# Fitting a nanobody to a Streptosporangiaceae serine/threonine protein kinase

This site poses a mixed chemical problem: its strands and loops present hydrophobic side chains, charged groups and exposed backbone close together. A binder has to cover the greasy parts while compensating any polar group it takes away from water. The target is a serine/threonine protein kinase from Streptosporangiaceae, possibly just one domain of it, and the binder is a nanobody.

Target sequence: MSPHLGMPQRDHVRLDWHTPDRVLERVRPVAWTCGCRATVYELFQGGGQGFIRRTLQLDDGHRVDESHRWSIAKARATWMALLSGKAR

Starting nanobody: QVQLVESGGGLVQAGGSLRLSCAASGFLDNDYAAGWYRQAPGKQRELVAAIISTVITSYGDSVKGRFTISRGNAKNTVYLQMNSLSVEDTAVYYCARTTNTYISKKNFDDFDYWGQGTQVTVSS

This is the structural model for those sequences.
């Protein structure tokens, strides 16, 4: 069961999203939000780092972008902030 | 140079199952979407199933609940499990992949790489 994403808070932290420019050798999804929303987030880990992939489900297609890469601990904290609406 | 090779097609009786595989040779690890398409004689090519990233799947209406798309443990293999097959599923099945980070629902030719196709024939 995928957690639902909380509503963005008024003063939420804005994350930087960019087009992925490189493939990590061994990344795997470790958590994800519900596909029932227009935006699906996936937490990935690999190579001692973590990042979040964002997929926008648009009327005419899908767009994929990714956050910066962080330590595992920072990525996990950012994930929890995203789920609670404290980051977007 | 990237080549996609489908396998697992063949002749099967109605009610049966087949599992199609799509392997990429010499390929990048960076495909953000993969799909299966099919074309029966005299019909237009149609989407069967697509997987975007790792968890987002989409299916054609006629195959929902019967077919499942998945990725293998290695990123270079994509599967289509086909259950409860009927004669209407008879077609050439094509694997497709793209490294584009935008995947159109309206223009199925946005996929960069296509396989040669594998025949699936369902007998009654």
């Amino acid at each position: 069961m995928s957690p639902h994403l909380g509503m963005p808070q008024r003063d939420h932290v804005r994350l930087d999203w960019h087009t992925p420019d490189r493939v990590l050798e061994r990344v795997r999804p470790v958590a994800w939000t519900c596909g029932c929303r227009a935006t699906v987030y996936e937490l990935f880990q690999g190579g001692g780092q973590g990042f979040i992939r964002r997929t926008l489900q648009l009327d005419d297609g899908h767009r994929v972008d990714e956050s910066h890469r962080w330590s595992i601990a920072k990525a996990r904290a950012t994930w929890m902030a995203l789920l609670s609406g404290k980051a977007r | 140079q990237v080549q996609l090779v489908e396998s697992g097609g063949g002749l099967v009786q109605a009610g049966g199952s087949l599992r199609l595989s799509c392997a990429a040779s010499g390929f990048l690890d960076n495909d953000y979407a993969a799909g299966w398409y099919r074309q029966a004689p005299g019909k237009q090519r149609e989407l069967v199933a697509a997987i975007i990233s790792t968890v987002i799947t989409s299916y054609g209406d006629s195959v929902k609940g019967r077919f499942t798309i998945s990725r293998g443990n290695a990123k270079n293999t994509v599967y289509l499990q086909m259950n409860s097959l009927s004669v209407e599923d008879t077609a050439v099945y094509y694997c497709a992949r793209t490294t584009n980070t935008y995947i159109s629902k309206k223009n199925f030719d946005d996929f960069d790489y296509w396989g040669q196709g594998t025949q699936v024939t369902v007998s009654s």

All structures and outcomes here are computed rather than measured, so real binding could differ. Numbering is sequential along each chain, not an antibody scheme. Residues belong to the binder unless labelled as the target's, and each design is compared with the parent sequence, meaning the best one so far.

## D110N/F111Y

The CDR3 pair D110N/F111Y is favored by the calculation and enters the parent sequence. It removes a negative charge and adds a hydroxyl to an aromatic ring. Neither position has a lasting target contact before or after, so contacts do not explain the gain.

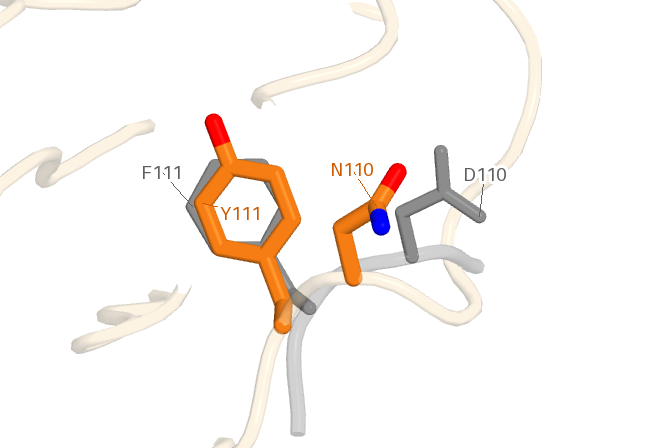
D110N/F111Y, with old side chains gray and new ones orange; target residues, blue in these close-ups, are too distant to appear here. Dashes in these pictures mark polar contacts in a single prediction; the text goes by what most predictions agree on, which may be fewer bonds.

## F108G

F108G, also in CDR3, outperforms the parent sequence in silico and is kept. Neither residue engages the target, but I103 gains contact with target H62 while D29 loses target V23. A flexible glycine may let the loop settle differently.

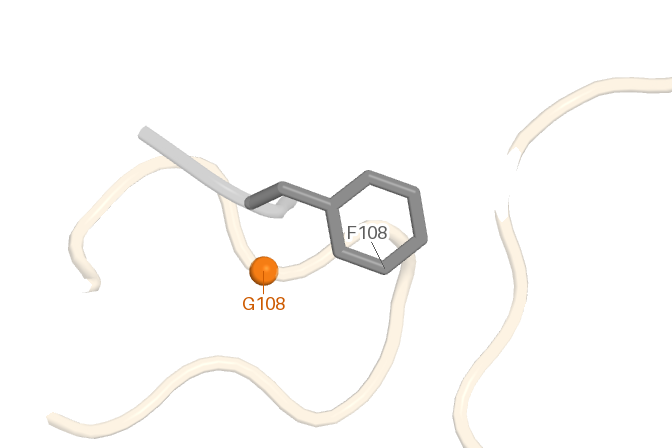
F108G, with no target residue near enough to draw.

## K105R

K105R in CDR3 leaves the prediction about level, so lysine stays. Arginine preserves the hydrogen bonds to the backbone of target L58 and D60 and adds target D59, but gives up packing along target D60, G61 and H62. These changes may offset each other.

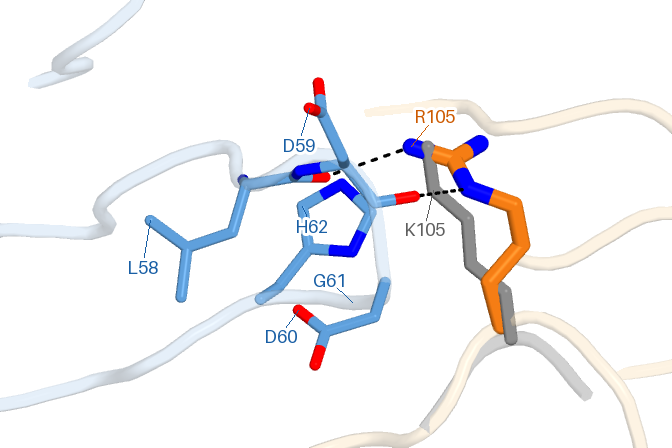
K105R beside target L58, D59, D60, G61 and H62.

## D31V/S58V

With D31V/S58V, in CDR1 and CDR2 respectively, the design is expected to be a stronger binder, and both replacements carry forward. Position 31 still has no stable partner, and position 58 still only grazes target H62. Y102 gains packing against target D60, while I103 loses packing against target H62 and K105 its bond to target L58. These shifts offer no clear explanation, and neither valine can be credited alone.

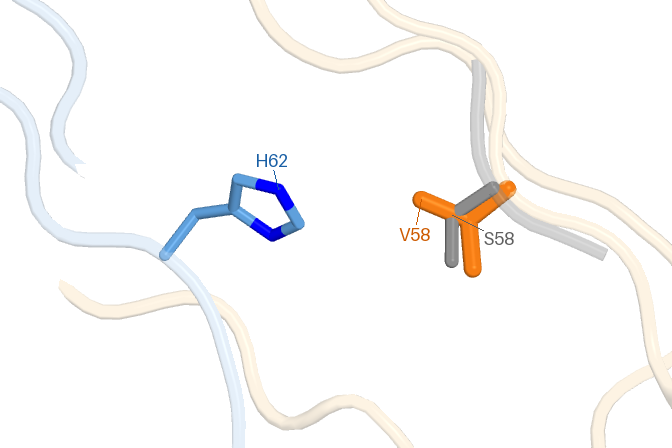
S58V next to target H62.

## V31E/T57P

V31E/T57P makes little difference to the calculation and is not kept. Neither the CDR1 nor the CDR2 position holds a target contact in either form. Elsewhere, T54 meets target F44 and V55 meets target E42, while Y102 leaves target G61.

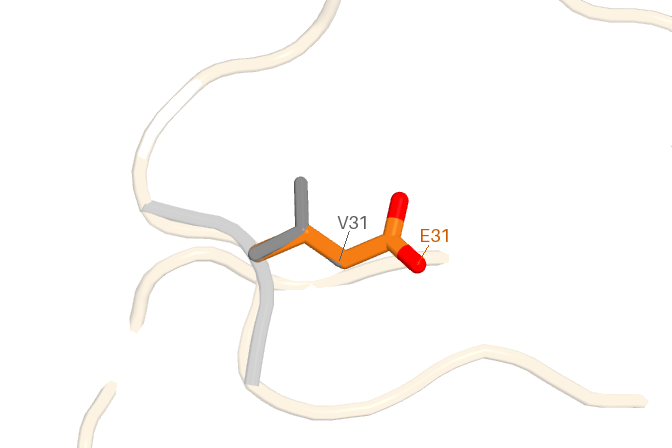
V31E, with no target residue within drawing range.

## I56F/Y102S

The calculation strongly disfavors I56F/Y102S, and it is dropped. In CDR2, phenylalanine keeps isoleucine's contact with target V40 but trades target T55 for G35. In CDR3, tyrosine lies against target L58, D60, G61 and H62 and hydrogen-bonds to D60, whereas serine merely brushes target H62 and R63. Losing that broad ring is a plausible cause, though the replacements are not separated.

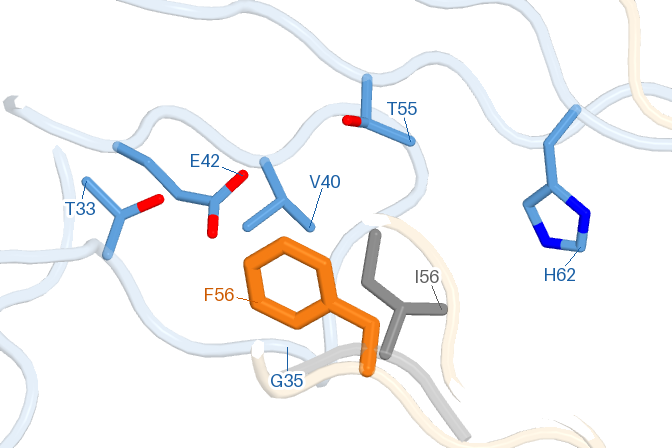
I56F among target T33, G35, V40, E42, T55 and H62.

## D29L

D29L in CDR1 is expected to give a much weaker binder, so aspartate remains. Its contact with target L24 disappears, and leucine finds no substitute. The neighbors also rearrange: F27, N30 and Y32 lose interactions with target R26, V23 and P20 respectively, while L28 and V31 gain new ones. This suggests that aspartate helps set the shape of CDR1.

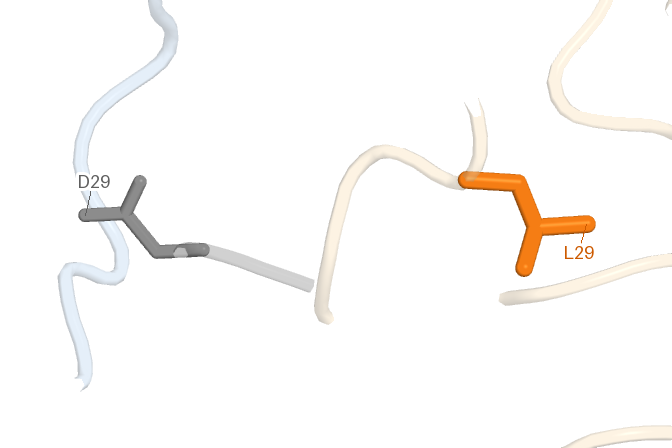
D29L, with the old binder laid onto the new pose and no target residue close enough to show.

## K105R in the D31V/S58V background

Applied to the updated parent sequence, K105R again comes out about even in silico and is not adopted. Both residues bond to the backbone of target D59 and D60. Arginine also reaches the backbone of target L58 and G61, while Y102 loses packing against target D60. Extra hydrogen bonds need not help, perhaps because water already satisfies these groups.

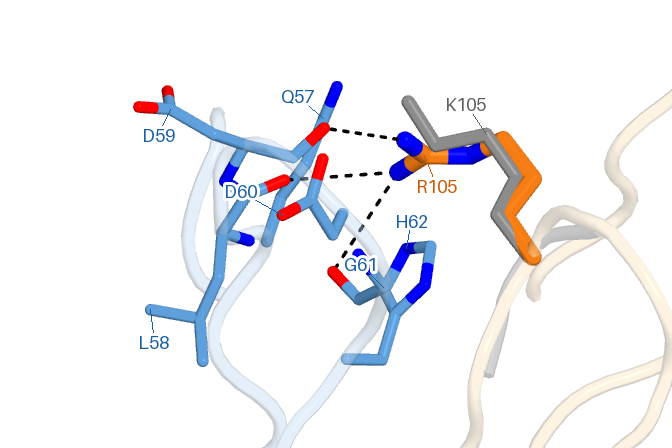
K105R alongside the target stretch from Q57 to H62.

## V58I/T101S

V58I/T101S is neither favored nor disfavored, and the parent sequence stands. Position 58 still skims target H62. In CDR3, serine keeps threonine's contacts with target P20 and V64, including the backbone hydrogen bond to V64, so the threonine methyl appears dispensable.

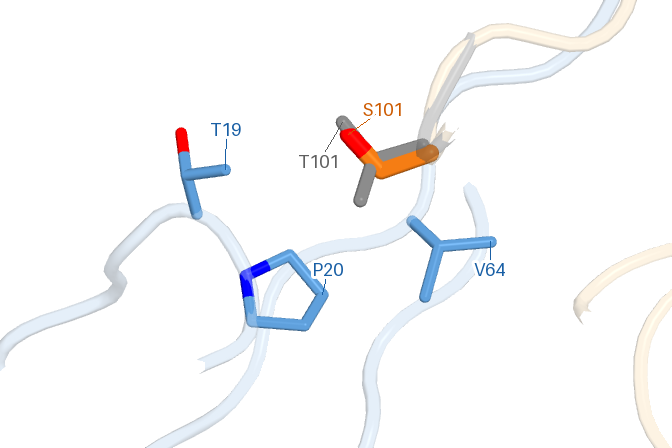
T101S near target T19, P20 and V64.

## F27I/I52A

F27I/I52A underperforms by a wide margin in silico and is discarded. CDR1 position 27 moves from target R26 to L24. In CDR2, alanine still touches target H62, but neighboring S53 loses its hydrogen bonds to target E42 and R53, and T54 swaps target P29 for W32. The bulk of I52 may position this loop, although F27I could also be responsible.

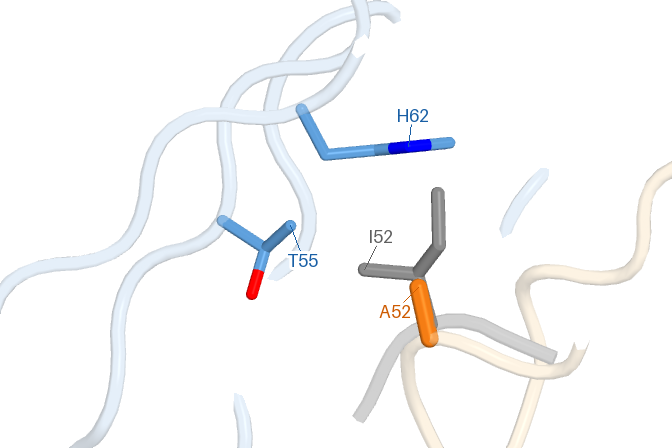
I52A with target T55 and H62.

## I56L/T101E

A weaker binder is expected from I56L/T101E, so neither replacement is kept. Leucine meets target Q57 instead of V40 and T55, suggesting that isoleucine's branching fits that strand surface better. Glutamate retains the contacts of position 101 and adds target T19, but brings a charge beside nonpolar target P20 and V64. Either change could carry the cost.

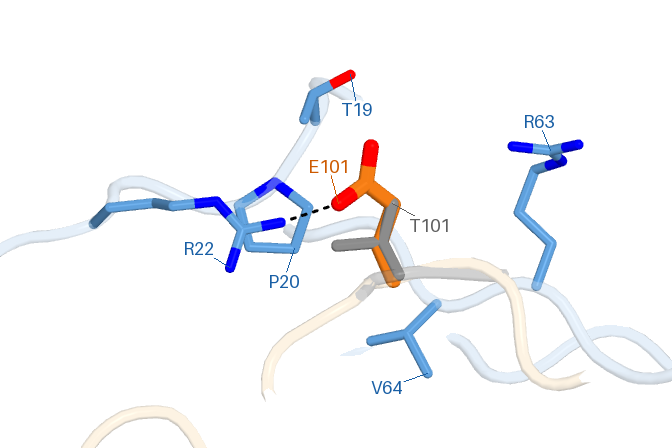
T101E among target T19, P20, R22, R63 and V64.

## L28I/V55I/K105R

L28I/V55I/K105R, with a replacement in each CDR, is favored by the calculation and becomes the parent sequence. Position 28 still lacks a persistent contact. I55 rests against target W32 as valine does, and T54 now joins it. R105 keeps the backbone bond and packing with target D60 but loses lysine's contacts with target D59 and G61. Since K105R alone is neutral, better coverage of the tryptophan is a reasonable guess, though V55I is not isolated.

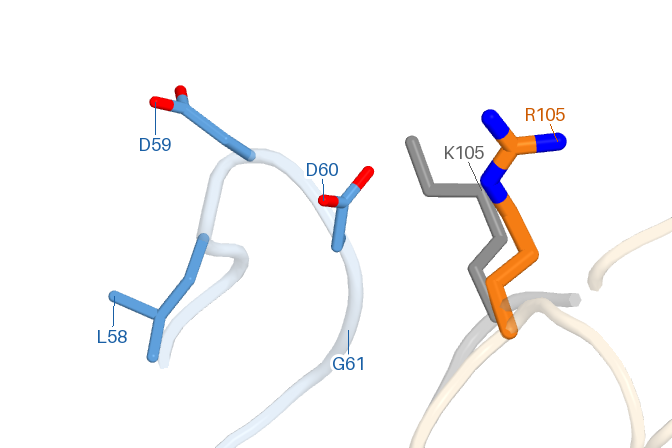
K105R beside target L58, D59, D60 and G61.

## N30D/S53Y

N30D/S53Y is heavily disfavored by the calculation and set aside. In CDR1, D30 makes firmer contact with target V23 than asparagine does. Tyrosine covers target F44, R53 and V64 but sacrifices serine's hydrogen bonds to target E42 and R53. The added packing probably cannot make up for leaving those charged groups without their partner.

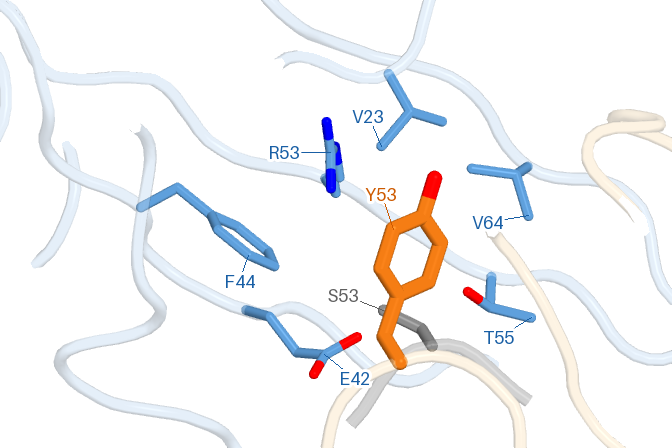
S53Y amid target V23, E42, F44, R53, T55 and V64.

## F27Q

F27Q performs about like the parent sequence in silico and is not carried forward. Glutamine loses the ring's contact with target R26, while R105 gains target G61. That CDR1 contact therefore seems to contribute little.

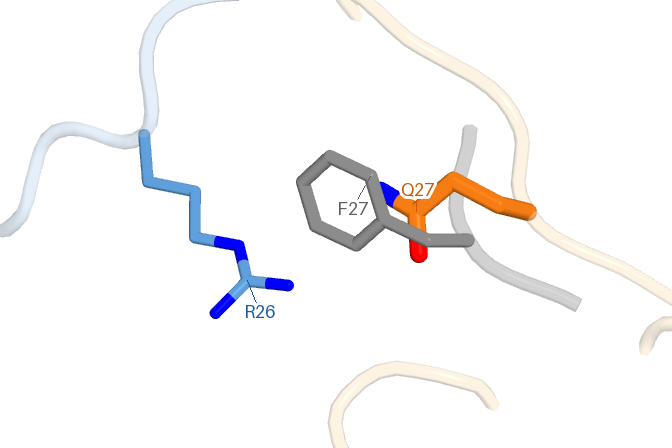
F27Q next to target R26.

## Y32E/S53R

Y32E/S53R is expected to be a far weaker binder and is rejected. In CDR1, glutamate forms a salt bridge with target R53, replacing tyrosine's coverage of target P20, R53 and V64. The binder's new arginine touches target F44, loses the serine hydrogen bonds and sits close to target R53. Charge repulsion and lost contacts likely outweigh the salt bridge.

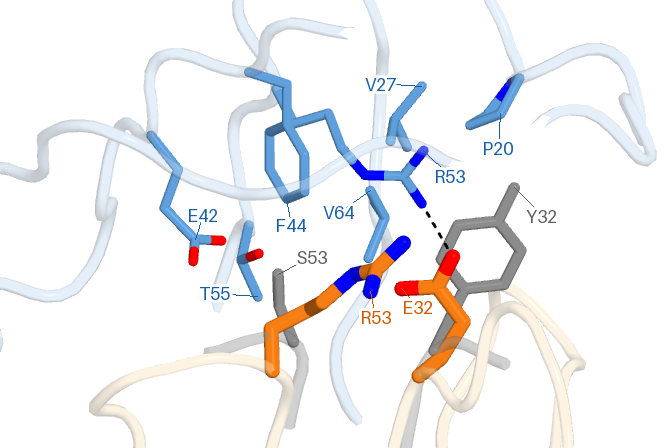
Y32E/S53R with target residues including P20, E42, F44, R53 and V64.

## F27D/S53Y/Y102S

In silico, F27D/S53Y/Y102S greatly underperforms, leaving the parent sequence unchanged. D27 only grazes target R26, Y53 again exchanges hydrogen bonds for packing, and S102 loses tyrosine's hold on target L58, D60, G61 and H62. The pose shifts, and Y32 parts from target P20 and R53. Disturbing CDR2 and CDR3 together may leave too little to fix the orientation.

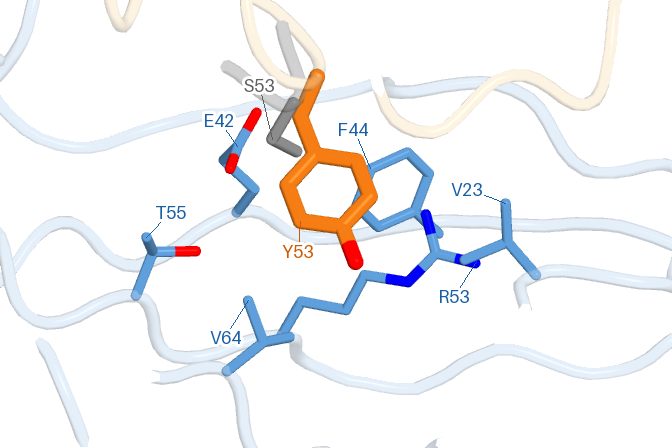
S53Y facing target V23, E42, F44, R53, T55 and V64.

## S53L/Y102N

The calculation disfavors S53L/Y102N, and it is not retained. Leucine touches target E42, R53 and V64, but its side chain cannot hydrogen-bond as serine does. Asparagine makes only glancing contact with target H62 and R63, apparently too small to stand in for tyrosine.

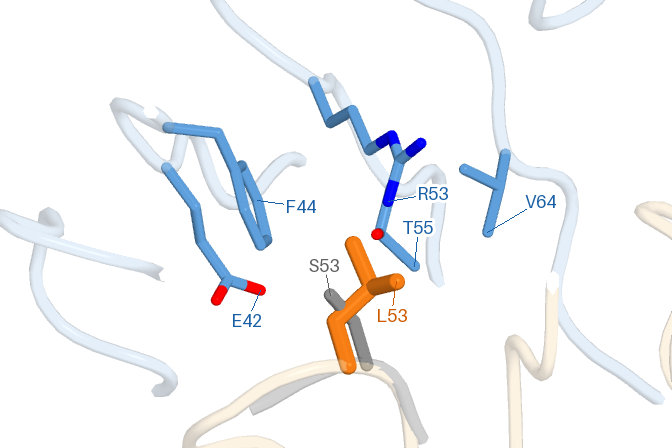
S53L among target E42, F44, R53, T55 and V64.

## D29Y/I52S/S53K

A much weaker binder is predicted for D29Y/I52S/S53K, so the parent sequence stays. Position 29 has no stable contact before or after, S52 loses target H62, and lysine lies against target P29 and W32 instead of bonding to target E42 and R53. The nanobody adopts a different pose, which makes individual effects hard to assign.

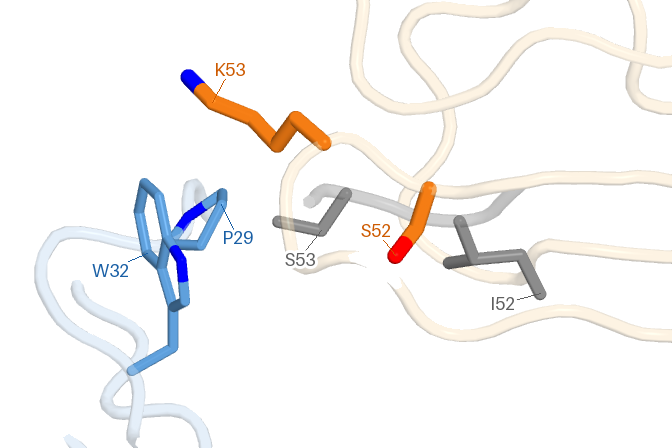
I52S/S53K near target P29 and W32, with the old binder laid onto the new pose.

## The resulting sequence and what the predictions favor

The best design carries L28I/D31V/V55I/S58V/K105R/F108G/D110N/F111Y. It far outperforms the starting nanobody in silico, and its interface is predicted with confidence.

Final sequence: QVQLVESGGGLVQAGGSLRLSCAASGFIDNVYAAGWYRQAPGKQRELVAAIISTIITVYGDSVKGRFTISRGNAKNTVYLQMNSLSVEDTAVYYCARTTNTYISRKNGDNYDYWGQGTQVTVSS

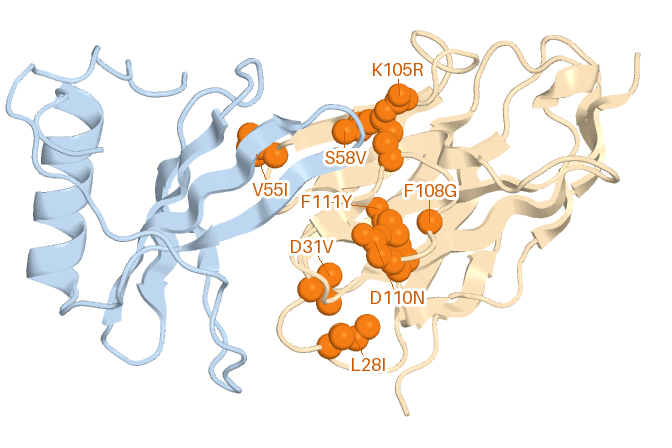
The whole final complex, with the target pale blue, the binder pale orange and side chains that differ from the start as orange spheres.

In CDR2, the predictions favor small hydroxyl side chains facing the target's charges: S53 bonds to target E42 and R53, and T54 to target E42. Branched hydrophobic residues surround them, with I52 on target H62, I55 on target W32, and I56 on target V40 and T55. From CDR1, aromatic Y32 covers target P20, R53 and V64.

In CDR3, the backbones of T101, I103 and R105 pair with target V64, H62 and D60, while T99 bonds to target R22 and the Y102 ring spreads over target L58, G61 and H62. Position 101 tolerates threonine or serine, and 105 lysine or arginine. Residues without steady contacts matter too: the calculation prefers glycine to phenylalanine at 108, and aspartate to leucine at 29.

The predictions argue against enlarging S53, shrinking I52, reshaping I56 or removing the rings of Y32 and Y102. Every design that does so is disfavored, although each includes other replacements. The favored designs preserve this core and adjust the residues around it.